# Editing an antibody Fv against universal stress protein

Target, universal stress protein: MKYKHILVALDLSKESYILIDRAVSIAELTNAKVSFIHVDGTHGEIYPELVDIKSEPERKPLNEPSNTWLAEFQQYTDFPIESFWVGTGDLSNKVSMVVAENGIELIVCGHHHDFLSNIISYSRPLIQHSPIDILVVPLTS

Starting Fv, with heavy (HC) and light (LC) chains each numbered sequentially: VH: QITLKESGPTLVKPTQTLTLTCTFSGFSSGDDSFDASWIRQPPGKALEWLASIYADDLKLYNPSLKSRLTVTKDTSKNQVVLTMTNMDPVDTATYYCARDTYDVFAYWGQGTLVTVSS VL: DIQMTQSPSSLSTSVGDRVTITCRASQDPIKYLAWYQQKPGKAPKLLIYDTTKLHSGVASRFSGSGSGTDFTFTISSLQPEDVATYFCQQSGPRPDTFGQGTKLEIK

Computed backbone of the complex, before any changes:
Amino acid sequence: MKYKHILVALDLSKESYILIDRAVSIAELTNAKVSFIHVDGTHGEIYPELVDIKSEPERKPLNEPSNTWLAEFQQYTDFPIESFWVGTGDLSNKVSMVVAENGIELIVCGHHHDFLSNIISYSRPLIQHSPIDILVVPLTS
Amino acid sequence: QITLKESGPTLVKPTQTLTLTCTFSGFSSGDDSFDASWIRQPPGKALEWLASIYADDLKLYNPSLKSRLTVTKDTSKNQVVLTMTNMDPVDTATYYCARDTYDVFAYWGQGTLVTVSS
Amino acid sequence: DIQMTQSPSSLSTSVGDRVTITCRASQDPIKYLAWYQQKPGKAPKLLIYDTTKLHSGVASRFSGSGSGTDFTFTISSLQPEDVATYFCQQSGPRPDTFGQGTKLEIK
Repeated sequence: MKYKHILVALDLSKESYILIDRAVSIAELTNAKVSFIHVDGTHGEIYPELVDIKSEPERKPLNEPSNTWLAEFQQYTDFPIESFWVGTGDLSNKVSMVVAENGIELIVCGHHHDFLSNIISYSRPLIQHSPIDILVVPLTS
Repeated sequence: QITLKESGPTLVKPTQTLTLTCTFSGFSSGDDSFDASWIRQPPGKALEWLASIYADDLKLYNPSLKSRLTVTKDTSKNQVVLTMTNMDPVDTATYYCARDTYDVFAYWGQGTLVTVSS
Repeated sequence: DIQMTQSPSSLSTSVGDRVTITCRASQDPIKYLAWYQQKPGKAPKLLIYDTTKLHSGVASRFSGSGSGTDFTFTISSLQPEDVATYFCQQSGPRPDTFGQGTKLEIK
């Protein structure tokens, strides 16, 4: 199985470093491109478009704390990142847009288990509706 | 009760490589986490985070020092090892290892003072 | 890097007094703020984690509060054994950063 372009769905937390590392390892083995996506769903869809902060680095699409995490993830890896899409609203819908427009063949995302609460995983909507192969990385806390 | 102890040289010459070992002991039953961080404190100055290593092979480095740092783990010896290259007198500090628990440092070693001078 | 600025840098007060120390972050830390006590020649001791939560075995006279970029550490009634340097720590995007410390003394 070959992947030419891998999309990493990032949450704004330290657990996203593992997702980046895993995706880069696969990309090195398959000579694939890697892109990132983050979708802020906490306030619903504020604007309909995705912003590629790699191509428009002056754009600050989220609040200051969130944009600080986005900047951190951009500088974390030496592996070249093709695009970093940022949007608001529904993760599954925005990922579907990116997959359709960019030939994404693998999505890498996390799944967090919390045995003491009913916290909804950032990636659950994506897993239920993914149009392509998805690699789910179990995350521990 | 978990305890941590730093070991390694206390005097290093400029340009040499520092290697420090953190040994974990006193684990309670069922608690085998070796998630650890290295933190230093220059005399009279603020603490500075250096590196962290986690059970899932994640290694994080302070971006300002990344080219000089390597952190590794030997679970068979209950040890975490920090290597810092090209030491300079400004790196003189007390070096601590600490257990990294939910991004807080509740358990610390006693620290080891490393002096870098000719 | 998120810079942590503490005030005051030193404080001298009497046993029984209320002590207040503040920490200001240059940006909102997304995840975590903690407070530590450090006595000369000793490793730091965790007092408060997650902004307000008292670490196990820590006296109830210690407390923390705050949100956004402004955080406060309080000792409700200063005791002789509380003479130390106190500092905050944020954990968010790399690197973790620490305040420069507040040296607390008794008159």

All structures and outcomes below were predicted computationally and judged at the interface, rather than measured.

## HC S33->D, D56->Y and D103->Q

With HC S33->D, D56->Y and D103->Q, binding was predicted to be disfavored relative to the starting design, which remained the baseline. HC D56 in CDR-H2 had rested on target I18, HC D103 in CDR-H3 had formed a salt bridge with target K14, and HC S33 in CDR-H1 had no consistent partner. The mutant could not be placed reliably, so its contacts offered no explanation.

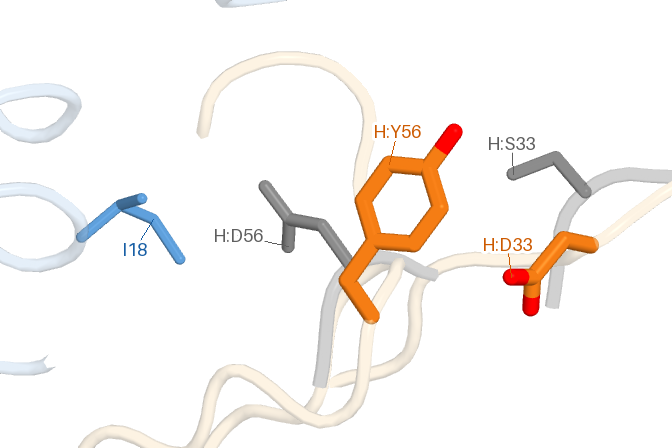
HC D56->Y and S33->D overlaid on the baseline pose with target I18, showing old side chains in gray, new ones in orange and target residues in blue. Dashes in these pictures mark polar contacts in a single prediction; a bond that most other predictions lack is treated as absent in the text.

## LC G92->Y, P93->H and R94->Q

Introduced into the baseline, LC G92->Y, P93->H and R94->Q produced a loss in predicted binding. In CDR-L3, LC P93 had lain against target W69 and E72, while LC R94 had contacted target Y17 and Y76 and paired with E72. Neutral glutamine cannot keep that salt bridge, which may have contributed, but the new pose was uncertain.

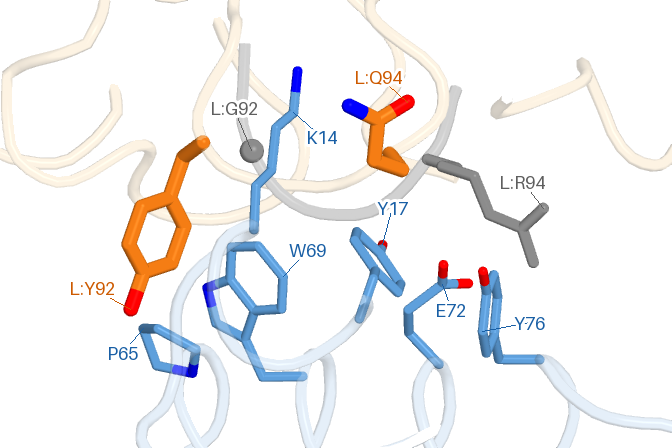
LC G92->Y and R94->Q overlaid on the baseline pose, with target K14, Y17, W69, E72 and Y76.

## LC I30->Y

Engineered into the baseline, LC I30->Y loosened modelled binding. This CDR-L1 isoleucine had no lasting target contact, and the tyrosine mutant gave no dependable pose, so the contacts did not explain the loss.

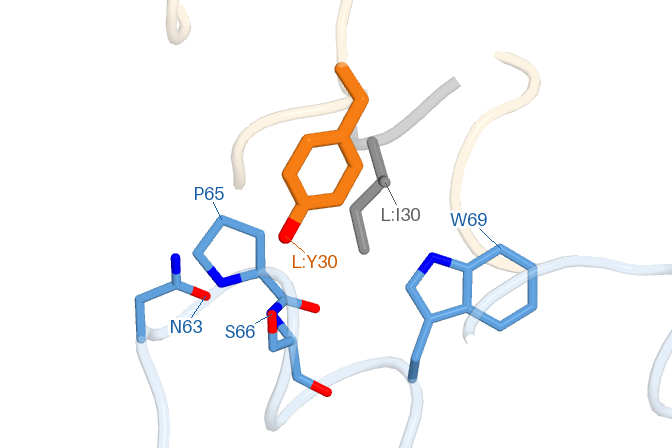
LC I30->Y overlaid on the baseline pose, with target N63, P65, S66 and W69.

## HC Y54->L with LC Q27->T and R94->L

The predicted affinity of the mutant carrying HC Y54->L with LC Q27->T and R94->L came out behind the baseline. HC Y54 in CDR-H2 and LC Q27 in CDR-L1 had only grazed the target. Losing the charge that paired LC R94 with target E72 was again a plausible cost, although the mutant's placement was too doubtful to confirm it.

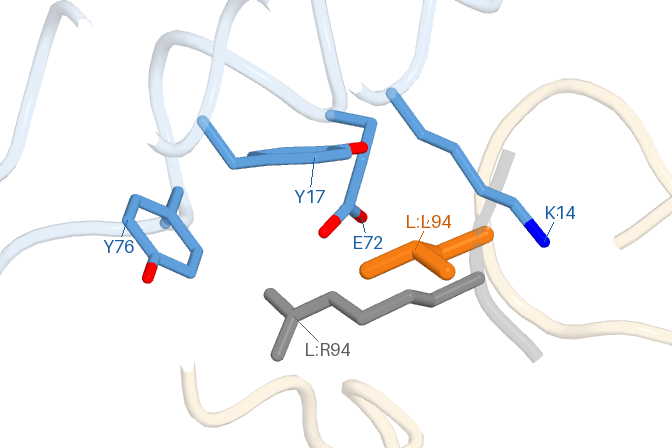
LC R94->L with target K14, Y17, E72 and Y76.

## HC D56->V with LC P93->Y and R94->V

With HC D56->V, LC P93->Y and LC R94->V, the binder's computed hold was weaker. No clear pose emerged. The edits removed both the rigid proline beside target W69 and the arginine paired with target E72. Every replacement of LC R94 had fared worse, but always alongside other edits.

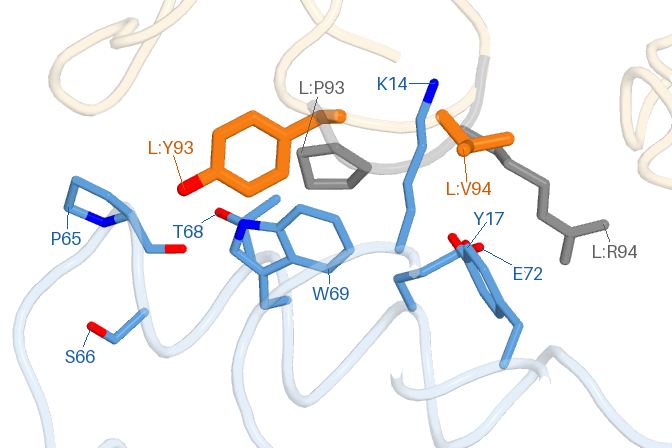
LC R94->V and P93->Y overlaid on the baseline pose, with target Y17, W69 and E72.

## HC D35->N and A55->I with LC P95->T

For HC D35->N and A55->I with LC P95->T, the prediction was strongly favorable, and this mutant became the baseline. None of the old residues had engaged the target consistently. Now HC N35 in CDR-H1 hydrogen-bonded to target E15 and T140, HC I55 in CDR-H2 packed against target I18, and LC T95 in CDR-L3 made a backbone hydrogen bond with target K14.

An amide probably suited acidic target E15 better than a carboxylate, while isoleucine offered more nonpolar surface than alanine. The pose also shifted, bringing HC Y54 against target K14, E15 and I18 and taking HC L60 off target Y17. No single edit could be given the credit.

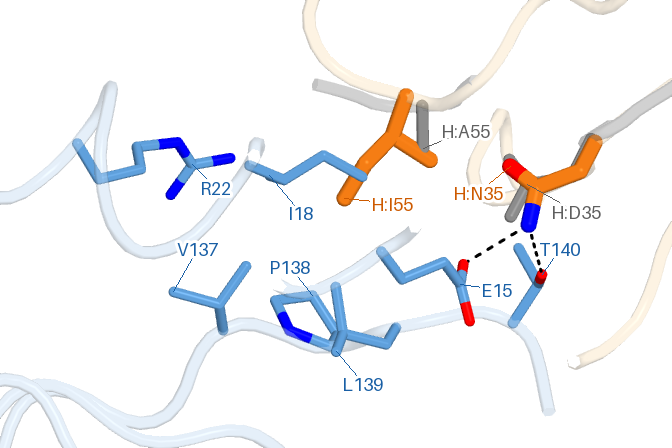
HC A55->I and D35->N with target E15, I18, R22 and T140, with the old binder overlaid on the new pose.

## LC K31->F

Under LC K31->F, interaction with the target was predicted to be disfavored. The CDR-L1 lysine had leaned on target L12 and W69 and hydrogen-bonded to S66. Phenylalanine touched the same residues but could not donate that bond, and HC Y54 lost its packing against target K14 and E15. Either loss may have outweighed the packing gained elsewhere.

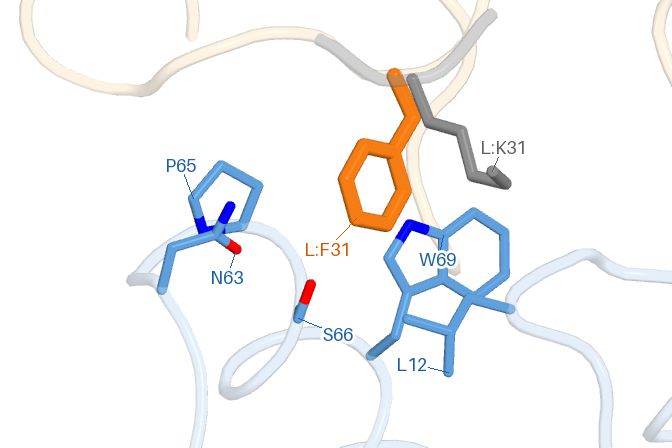
LC K31->F with target L12, S66 and W69, with the old binder overlaid on the new pose.

## HC S33->Q, N35->V and L60->D

Added to the baseline, HC S33->Q, N35->V and L60->D produced a large loss in computed binding. Valine could not reproduce the side-chain hydrogen bonding of HC N35 near target E15 and T140, and aspartate replaced the CDR-H2 leucine that had rested against target K14. Both were plausible costs, though the mutant lacked a trustworthy pose.

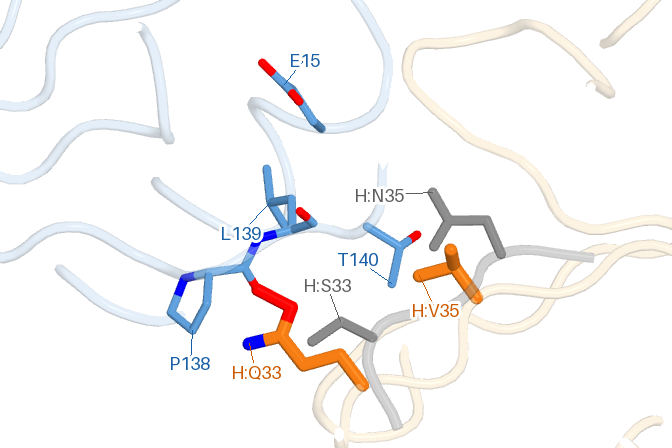
HC S33->Q and N35->V with target E15, P138, L139 and T140.

## HC D103->Q

Engineered into the baseline alone, HC D103->Q tightened predicted binding and was carried forward. Aspartate had formed a salt bridge with target K14. Glutamine instead packed against target S13 and K14 and hydrogen-bonded to the K14 backbone, while LC D28 and I30 gained contact with target P65.

Because LC D96 also paired with target K14, a longer, neutral hydrogen-bond donor may have been more useful here than another acid. The same edit had appeared in the first, weaker mutant, a reminder that a combination says little about each of its parts.

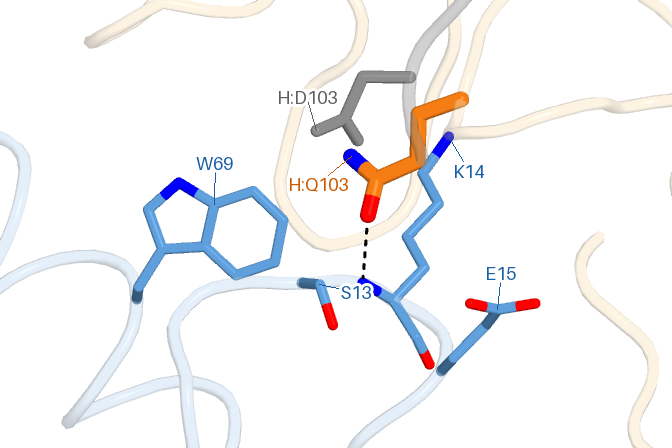
HC D103->Q with target S13, K14, E15 and W69.

## HC N35->D, Y54->L and L60->E

Set against the baseline, the expected affinity with HC N35->D, Y54->L and L60->E came out far behind. HC D35 put a negative charge beside target E15 where there had been a hydrogen bond, suggesting repulsion. HC L54 packed more closely against target K14 and I18, but HC E60 lost leucine's contact with K14 and only brushed target Y17. The pose shifted, and CDR-L1 lost contacts with target P65 and W69.

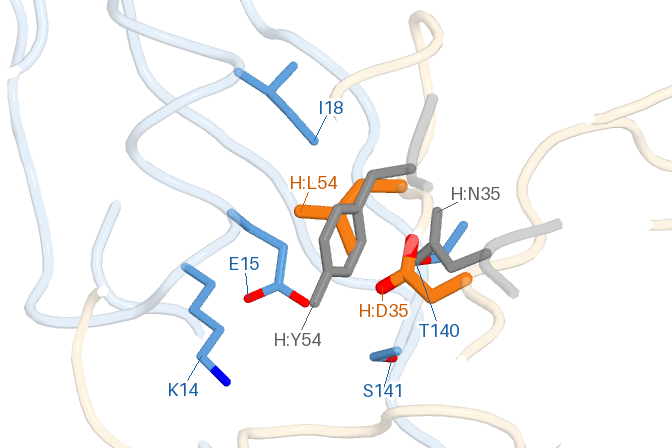
HC N35->D and Y54->L with target K14, E15, I18 and T140.

## HC S33->G with LC S91->R and D96->K

With HC S33->G, LC S91->R and LC D96->K, the binder's modelled hold was much weaker. In CDR-L3, LC S91 had hydrogen-bonded to target K14 and LC D96 had balanced its charge. Making both partners positive would probably repel that lysine, although the resulting arrangement was unresolved.

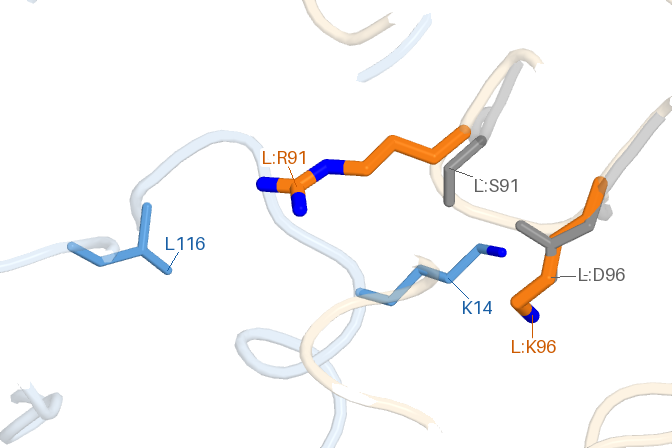
LC S91->R and D96->K overlaid on the baseline pose, with target K14 and L116.

## HC R99->K

For HC R99->K, the prediction was essentially no effect, and the baseline kept its arginine. Both residues hydrogen-bonded from CDR-H3 to the backbone of target S141, so either long, positive donor apparently served.

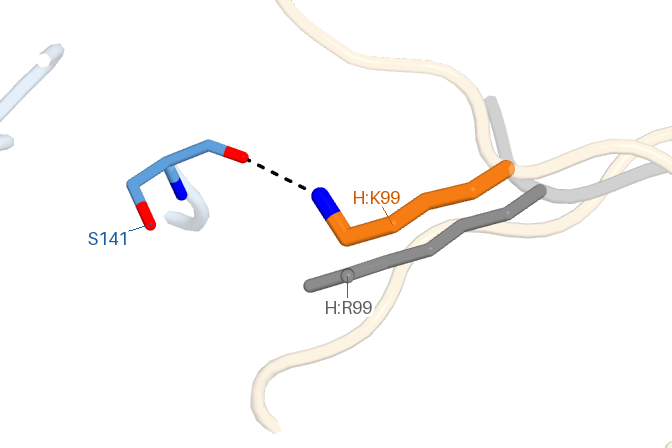
HC R99->K with target S141.

## HC D56->Y with LC S91->K and D96->E

Under HC D56->Y with LC S91->K and D96->E, binding was predicted to be strongly disfavored. In this baseline HC D56 formed a salt bridge with target R22, which tyrosine could not retain. LC K91 also put a positive charge where serine had bonded to target K14, whereas LC E96 kept the acid but lengthened it. Without a reliable pose, these remained possible causes only.

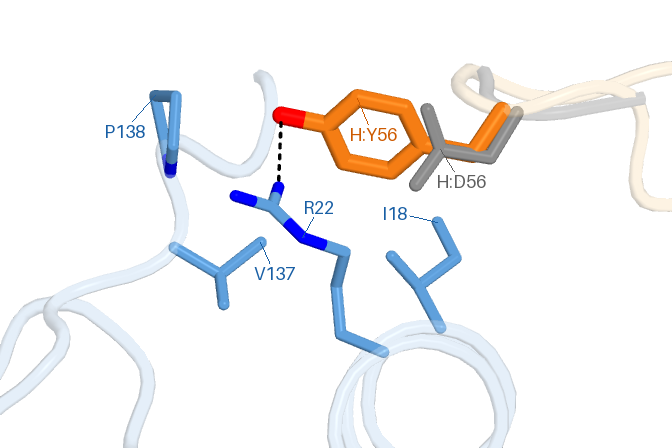
HC D56->Y with target I18, R22, V137 and P138.

## HC S33->D and Q103->F with LC I30->Y

Introduced together, HC S33->D, HC Q103->F and LC I30->Y produced a loss in predicted binding. HC F103 lay against target S13, K14 and E15 but lacked glutamine's bond to the backbone, a likely cost. LC Y30 kept contact with target P65 and traded W69 for L12, while HC D33 found no stable partner. HC R99 also lost its bond to target S141.

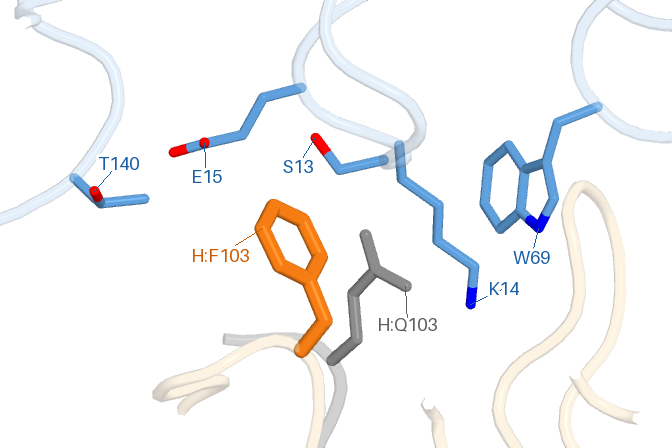
HC Q103->F with target S13, K14, E15, W69 and T140.

## LC G92->V

Built into the baseline, LC G92->V roughly preserved computed binding and was not kept. Like glycine, valine at this CDR-L3 position only skimmed target K14 and W69. LC I30 gained contact with target L12, perhaps offsetting the hydrogen bonds lost to target S141 and Y17.

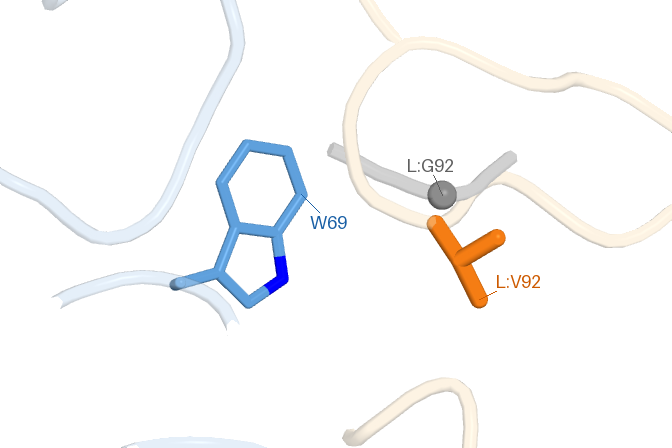
LC G92->V with target W69.

## The final design and what the target wants

The best design carried HC D35->N, A55->I and D103->Q with LC P95->T, and its predicted binding was far better than that of the starting Fv.

Final sequence: VH: QITLKESGPTLVKPTQTLTLTCTFSGFSSGDDSFNASWIRQPPGKALEWLASIYIDDLKLYNPSLKSRLTVTKDTSKNQVVLTMTNMDPVDTATYYCARDTYQVFAYWGQGTLVTVSS VL: DIQMTQSPSSLSTSVGDRVTITCRASQDPIKYLAWYQQKPGKAPKLLIYDTTKLHSGVASRFSGSGSGTDFTFTISSLQPEDVATYFCQQSGPRTDTFGQGTKLEIK

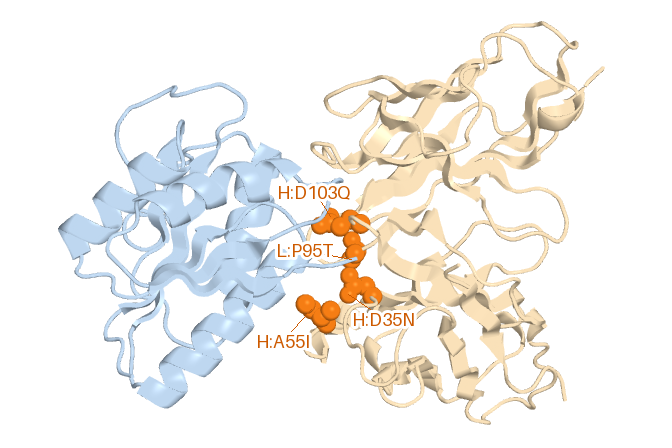
The final complex, with the target in pale blue, the binder in pale orange and side chains changed from the start as orange spheres.

The predictions favored surrounding target K14 with complementary partners: an acid at LC 96, a small hydroxyl side chain at LC 91, a backbone hydrogen bond from LC T95, leucine at HC 60 and glutamine at HC 103. That glutamine was the only gain isolated by a single edit.

Nearby, they favored a neutral amide at HC 35 facing target E15, and aliphatic side chains at HC 55 and 58 against target I18. Salt bridges joined HC D56 to target R22 and LC R94 to target E72, while LC I30, Y32 and P93 covered target W69. Either arginine or lysine served at HC 99.

The predictions argued against phenylalanine at LC 31 and tyrosine at LC 30. With less certainty, because the edits came in groups, they also argued against an acid beside target E15, positive charges around target K14, an aromatic at HC 103, and removing the charge from HC 56 or LC 94.